User: What surface does this 80-residue minibinder cover on its target, gamma-glutamylcyclotransferase from a Xanthomonadales bacterium?

Target: MSERRIDAFFYGLFMDQTLLKSLGIKPQYPRAGSVPGHALRIGQRATLVEDPQARAYGMVMALTQDELRQLYGAPGLLDYQPETVSVELTDGGTVAALCYTLPQAPAPEEANPDYARRLREVFRQLGFSTEALDTICGD

Starting binder: SVLAELRELKRNAESEDELRRLNRVERELEKYIERSGGESPTDFAEALISLAREAEGSEEREMFFEFLRYLIRRYAADFV

A model of the two together, with the target as the first chain:
Amino acid sequence: MSERRIDAFFYGLFMDQTLLKSLGIKPQYPRAGSVPGHALRIGQRATLVEDPQARAYGMVMALTQDELRQLYGAPGLLDYQPETVSVELTDGGTVAALCYTLPQAPAPEEANPDYARRLREVFRQLGFSTEALDTICGD
Amino acid sequence: SVLAELRELKRNAESEDELRRLNRVERELEKYIERSGGESPTDFAEALISLAREAEGSEEREMFFEFLRYLIRRYAADFV
């Protein structure tokens, strides 16, 4: 019985369940939320950085440990590290979730306009507010 | 590039059926470029999702999802 699910906070394109389902991952209980004290940073790869005056927006979804290992074990993602964040849910309440971030912030000159444009589209499709959309930099 | 890797997969195809599927995926992605000009992994992922949704049967739908899965795993850094 190793099907215990863990809440994970997705701030990037993986919040799109269609992408996760294509990998055979079955996320459950998607909930929109935000993490205070963190800012989305889009270099070549997306991450969160600590910023006391910022808030990062995304989706909490429940995955198994094996599913998280499958996802973050892909080449190019091995330096992402899990940390626990407190997610304020849009519909009320808070949950603790795993959040995978880079140990070092992208350089200020790094950008990924295609990623940022796509993330804004995902945010719109999921119904995030204009406040959330405005946090996506990189275009 | 995604198209360059797709062509490599075609060169290494192990059956006529695999080659046929890869040829079809390549044709559809080339049409997408002609319409939109986007060639990034995330652009092609959007195209593949749309193609799978519009597919006429489960085999065609699975063909597009199979390549979408390849794309996400190969270019995971573009989706994280």

Expert: It covers a largely hydrophobic patch formed by the target's L13, F14, L19, L23 and L77, bordered by a helix carrying D114, Y115 and R118. The binder meets it with helices 3 and 4 and its final residue. All structures and outcomes here are computed, with no experiment behind them.

User: What happens with E18D and T42E in the binder?

Expert: The mutant comes out about level with the start. Position 18, in helix 2, makes no lasting target contact. In helix 3, E42 trades threonine's contact with target L13 for D114, Y115 and R118, while binder F79 loses target L19. Repulsion from D114 may offset any gain.

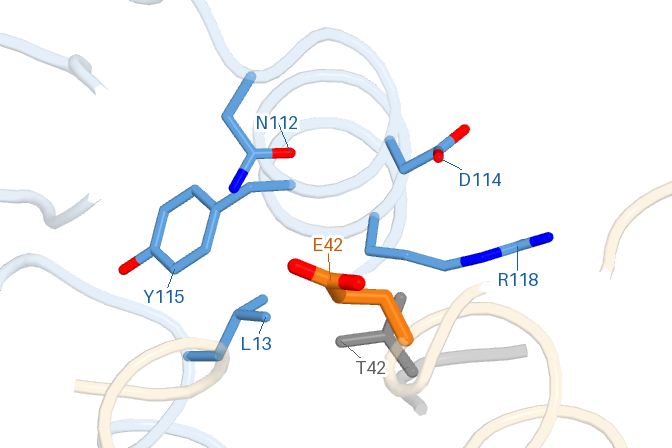
T42E near target L13, D114, Y115 and R118, with the old side chain gray, the new orange and target residues blue. These views use one predicted model apiece and draw its polar contacts as dashes; the text counts only contacts that most of the models share.

User: And L68F with I72S?

Expert: It is a far poorer predicted binder, with no reliable placement on the target. In helix 4, L68 originally touches target S22, and I72 meets L19 and L23. Serine probably covers those leucines badly, though the bulkier F68 could also contribute.

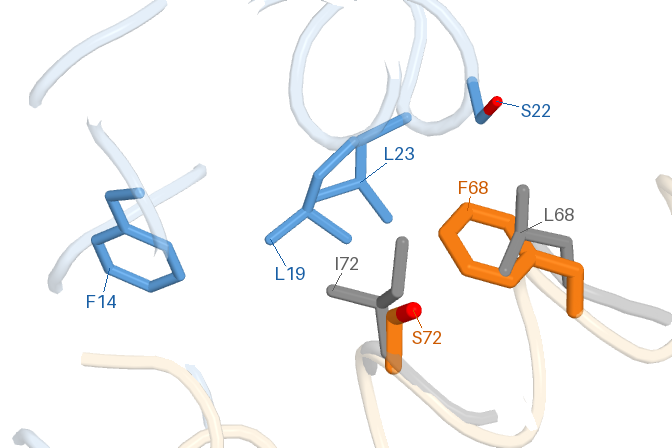
L68F and I72S beside target L19, S22 and L23.

User: What about I49V and F79K?

Expert: This falls far behind in the prediction, and its position is uncertain. The original I49 rests against target T18, while F79, ending helix 4, touches F14 and L19 and forms backbone hydrogen bonds with L13 and F14. Lysine's charge seems ill suited to that greasy site.

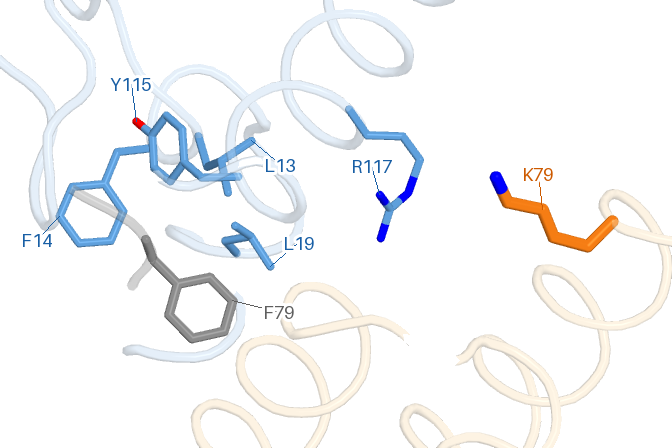
F79K overlaid on the earlier pose, near target L13, F14 and L19.

User: How do A76E and A77I fare?

Expert: They make a much poorer predicted binder, without a dependable binding mode. These helix 4 alanines sit against target L77 and R45, respectively. Charge beside the leucine, or added bulk at either position, may disrupt the fit.

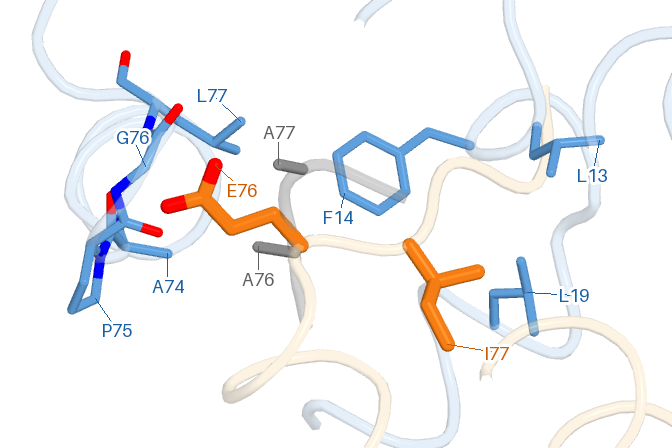
A76E and A77I overlaid on the earlier pose, near target A74, G76 and L77.

User: Suppose the changes are I49L and F79R.

Expert: The mutant comes out far behind, and the prediction cannot settle where it sits. Leucine keeps position 49 hydrophobic, so suspicion falls on again replacing the ring beside target F14 and L19 with a charge.

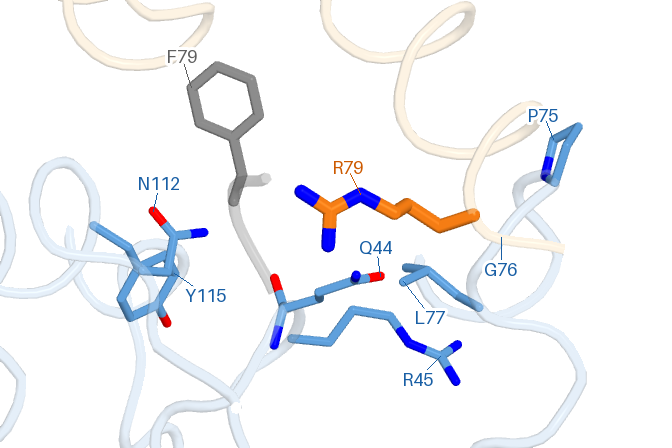
F79R overlaid on the earlier pose, with target Q44, R45, L77 and Y115.

User: What do E46Q and D78M do?

Expert: The prediction is about even, so the start remains the running best. In helix 3, Q46 replaces a salt bridge to target R118 with a hydrogen bond and side-chain contact, plausibly a fair exchange. Position 78 only grazes the target either way.

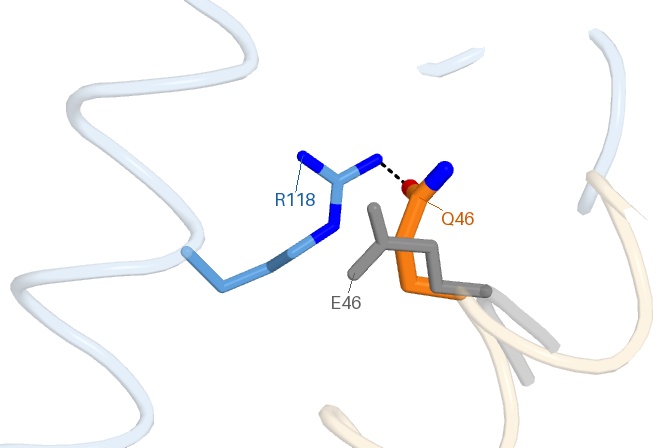
E46Q beside target R118.

User: And E46Q with I72L?

Expert: That pair comes out ahead in the prediction and becomes the running best. Q46 again hydrogen-bonds to target R118, and L72 keeps isoleucine's partners, L19 and L23. Since the previous mutant with Q46 is level, leucine's shape may be what helps, although its contacts do not show why.

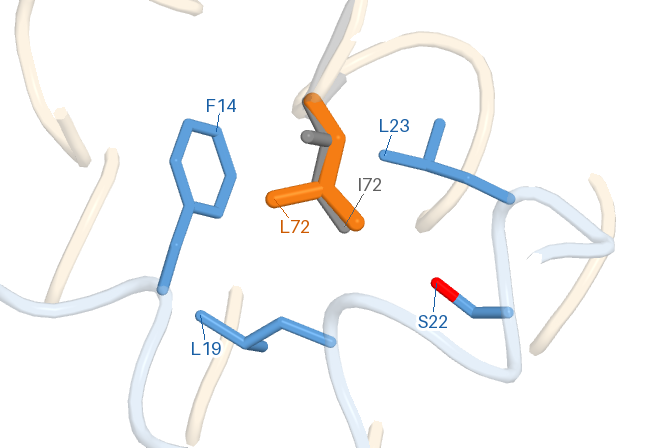
I72L among target F14, L19, S22 and L23.

User: From there, what about A76I and F79D?

Expert: The result is a far poorer predicted binder that cannot be placed with confidence. Aspartate puts a charge where F79 covers target L13, F14 and L19, and isoleucine may crowd target L77. Either could be responsible.

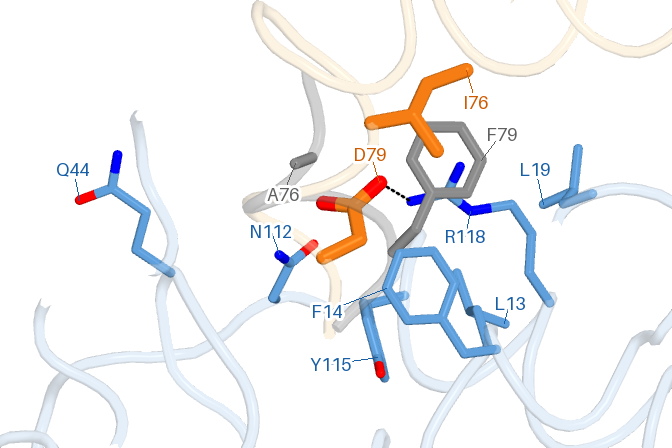
A76I and F79D with target L13, F14, L19 and Y115.

User: How about Q46W and R69K?

Expert: This is a better predicted binder, and both changes carry forward. Where glutamine reaches only target R118, tryptophan also spans L13, D16, L19 and V122. K69, in helix 4, keeps arginine's contact with target L23 but drops S22 here. The broad ring is the likelier cause, though it is not tested alone.

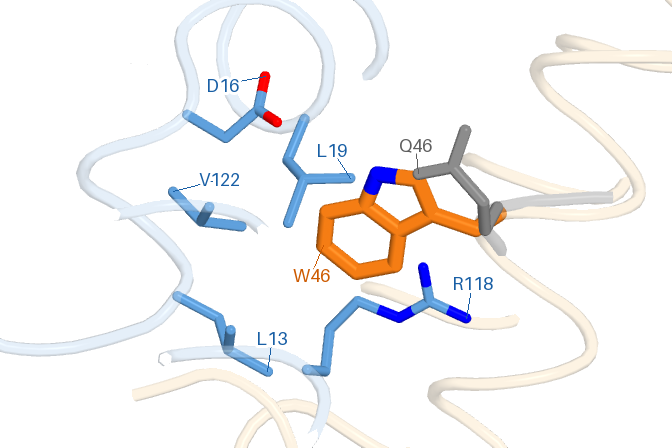
Q46W amid target L13, D16, L19, R118 and V122.

User: What follows from L72F and D78G?

Expert: The prediction puts them far behind the running best. F72 leaves target L19 for F14, L71 and A74, keeping L23, while G78 stays marginal. Despite new contacts elsewhere, binder F79 loses its backbone bond to target L13, suggesting that the helix is displaced.

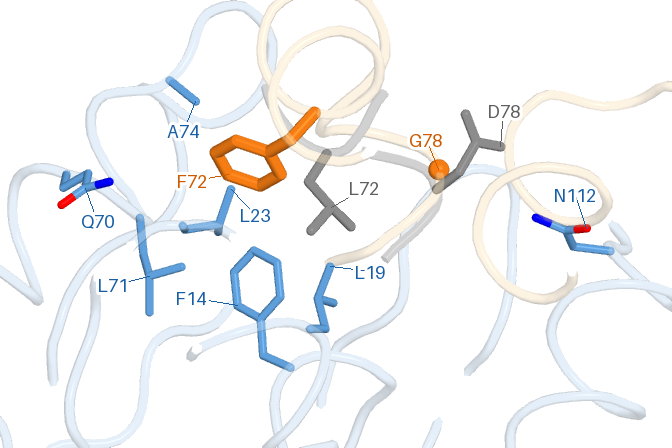
L72F and D78G with target F14, L19, L23, L71 and A74.

User: And L72F paired with S40P?

Expert: It too is a much poorer predicted binder. Proline at loop position 40 loses serine's contact with target D114. F72 shifts as before, and F79 again lets go of target L13. That repetition suggests phenylalanine is too bulky at 72.

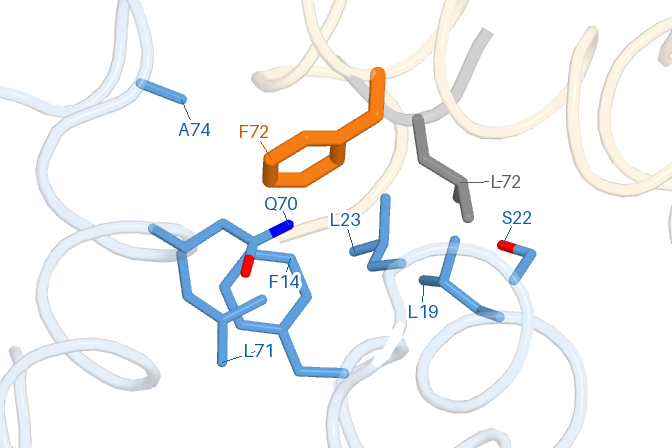
L72F near target F14, L19, L23, L71 and A74.

User: What about W46Q and A76P?

Expert: This mutant lands far behind in the prediction. Of tryptophan's target partners, Q46 retains only R118. P76 touches target A74 as well as L77, but proline lacks the backbone hydrogen a helix uses, so both changes may cost something.

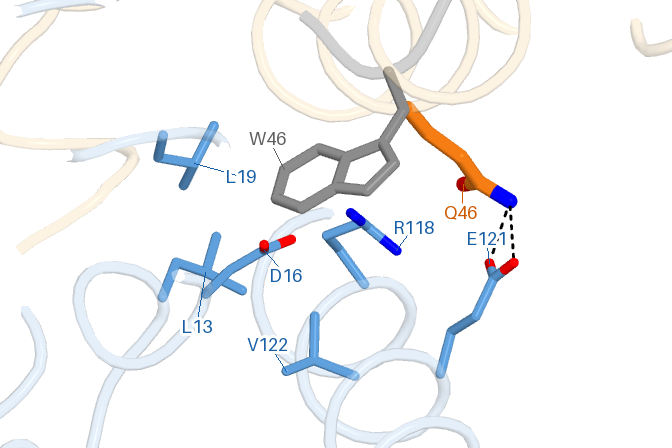
W46Q with target L13, D16, L19, R118 and V122.

User: How do F79I and V80S compare?

Expert: They give a far poorer predicted binder, with no trustworthy arrangement on the target. The terminal V80 normally nestles against target F14, L77 and Y80, its backbone bonding to Y115. Serine removes hydrophobic surface there, and isoleucine may be an inadequate substitute for F79's flat ring.

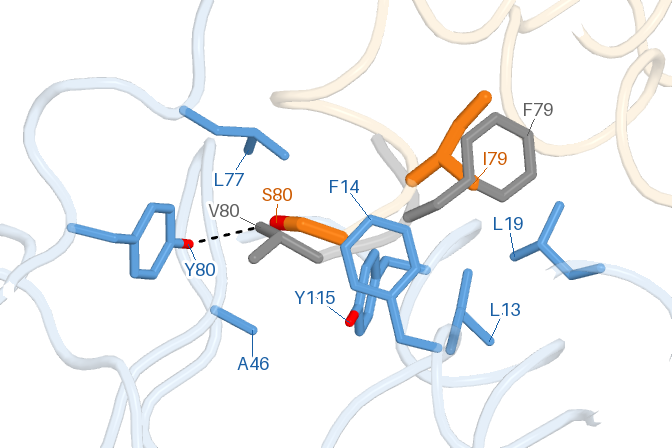
F79I and V80S near target L13, F14, L77, Y80 and Y115.

User: And S40L with L68Q?

Expert: The pair comes out far behind, its predicted placement unresolved. In the running best, S40 touches target D114 and L68 touches S22. Leucine may suit the acidic neighbour poorly, or glutamine may weaken helix 4's packing; the effects cannot be separated.

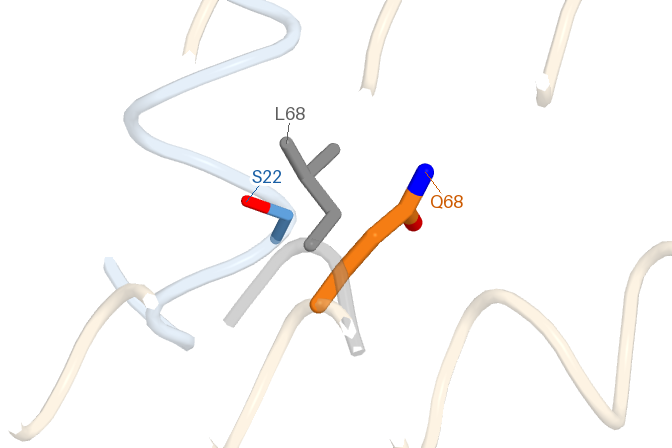
L68Q overlaid on the earlier pose, beside target S22.

User: What happens with T42I and M63A?

Expert: The mutant comes out ahead in the prediction and takes over as the running best. I42 keeps threonine's contact with target L13 and adds D114, Y115 and R118, the residues glutamate reaches, without the repelling charge. Position 63, in helix 4, has no steady target partner before or after, so I42 is the more plausible contributor.

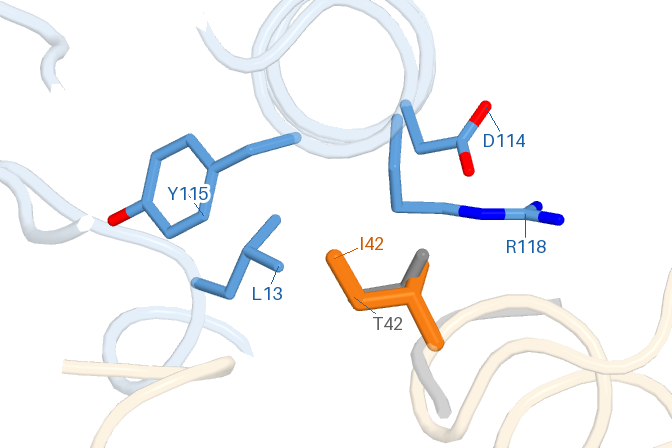
T42I against target L13, D114, Y115 and R118.

User: What about A76D and D78Q?

Expert: That is a poorer predicted binder. D76 leaves target L77 to touch A74 and hydrogen-bond to the G76 backbone, while Q78 remains peripheral. Binder K69 and R73 lose target L23, and F79 loses its bond to L13, so the new polar contact may come at the expense of helix 4's seating.

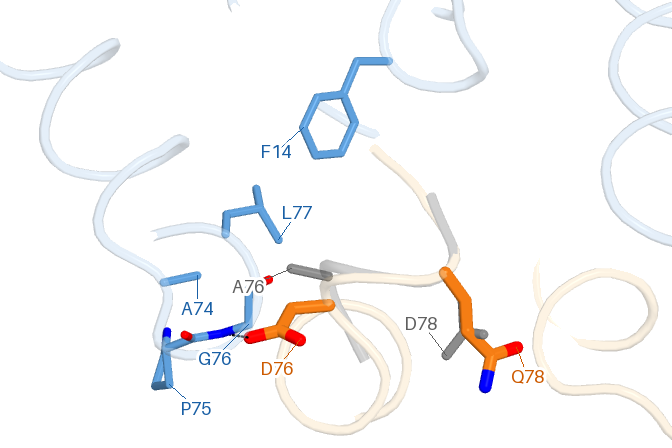
A76D and D78Q with target A74, G76 and L77.

User: How does W46Q do alongside R73Q?

Expert: It comes out behind in the prediction. Q73, in helix 4, still meets target L23, as arginine does, but Q46 gives up L13, D16 and L19, keeping only R118. This again points to the value of tryptophan's reach.

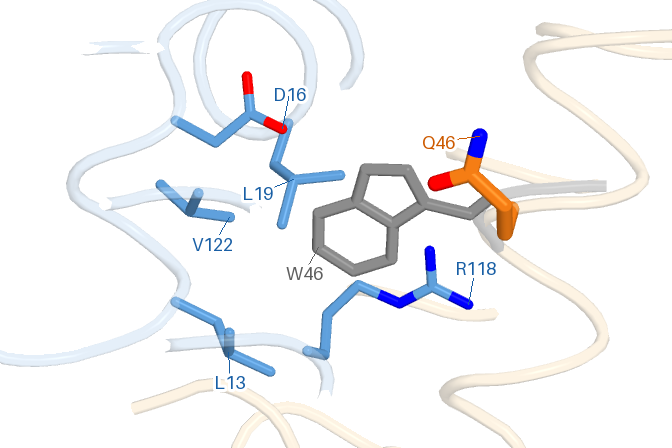
W46Q beside target L13, D16, L19 and R118.

User: And F65M with V80Y?

Expert: The prediction is roughly a tie, so the running best stands. M65, in helix 4, sits more firmly against target S22. The new tyrosine keeps valine's contacts, adds target F10, Y11 and Y72, and hydrogen-bonds to Y72 and the Y100 backbone. However, binder F79 loses its backbone bond to target F14, which may cancel the gain.

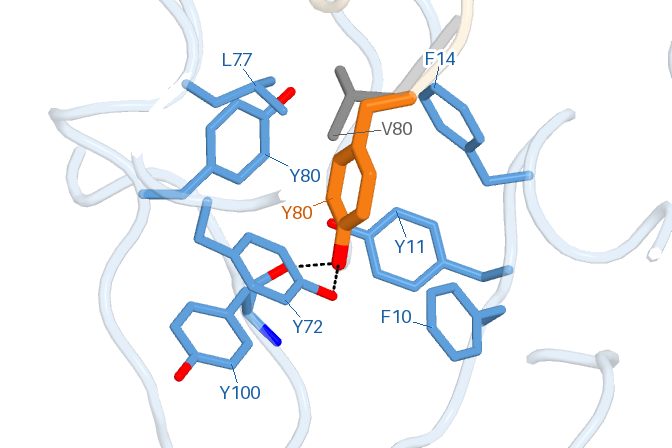
Binder V80Y among target F10, Y11, F14, Y72, Y80 and Y100.

User: Which design is best overall?

Expert: The one carrying T42I, E46W, M63A, R69K and I72L, a far better predicted binder than the start, with a confidently modelled interface.

Its sequence: SVLAELRELKRNAESEDELRRLNRVERELEKYIERSGGESPIDFAWALISLAREAEGSEEREAFFEFLKYLLRRYAADFV

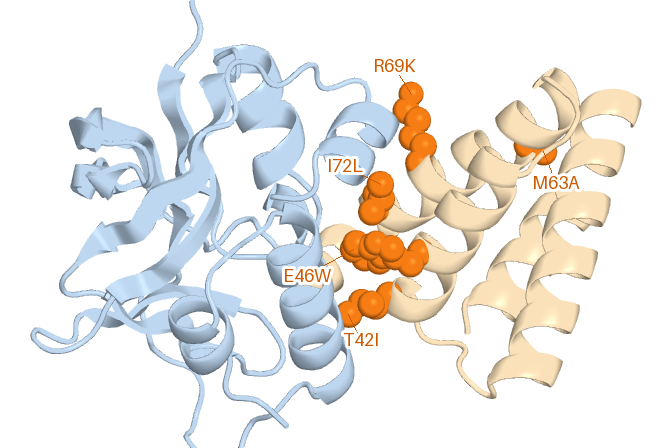
The final complex, with the target pale blue, the binder pale orange and side chains that differ from the start as orange spheres.

User: What does this target want from a binder?

Expert: The predictions favor closely fitted hydrophobic coverage, though paired changes make each position's role an inference. On binder helix 3, they favor isoleucine at 42 and tryptophan at 46, both bridging target L13 and R118. On helix 4, they favor leucine at 68 beside target S22, leucine at 72 against L19 and L23, and a small alanine at 76 against L77. Phenylalanine at 79 appears to anchor the helix end, with backbone bonds to target L13 and F14, while position 80 accepts valine or tyrosine.

They argue against charge at binder positions 76 and 79, proline at 76, serine or phenylalanine at 72, and shrinking W46 to glutamine. Extra contacts alone are not enough: mutants that gain them while losing one of F79's backbone bonds come out level at best.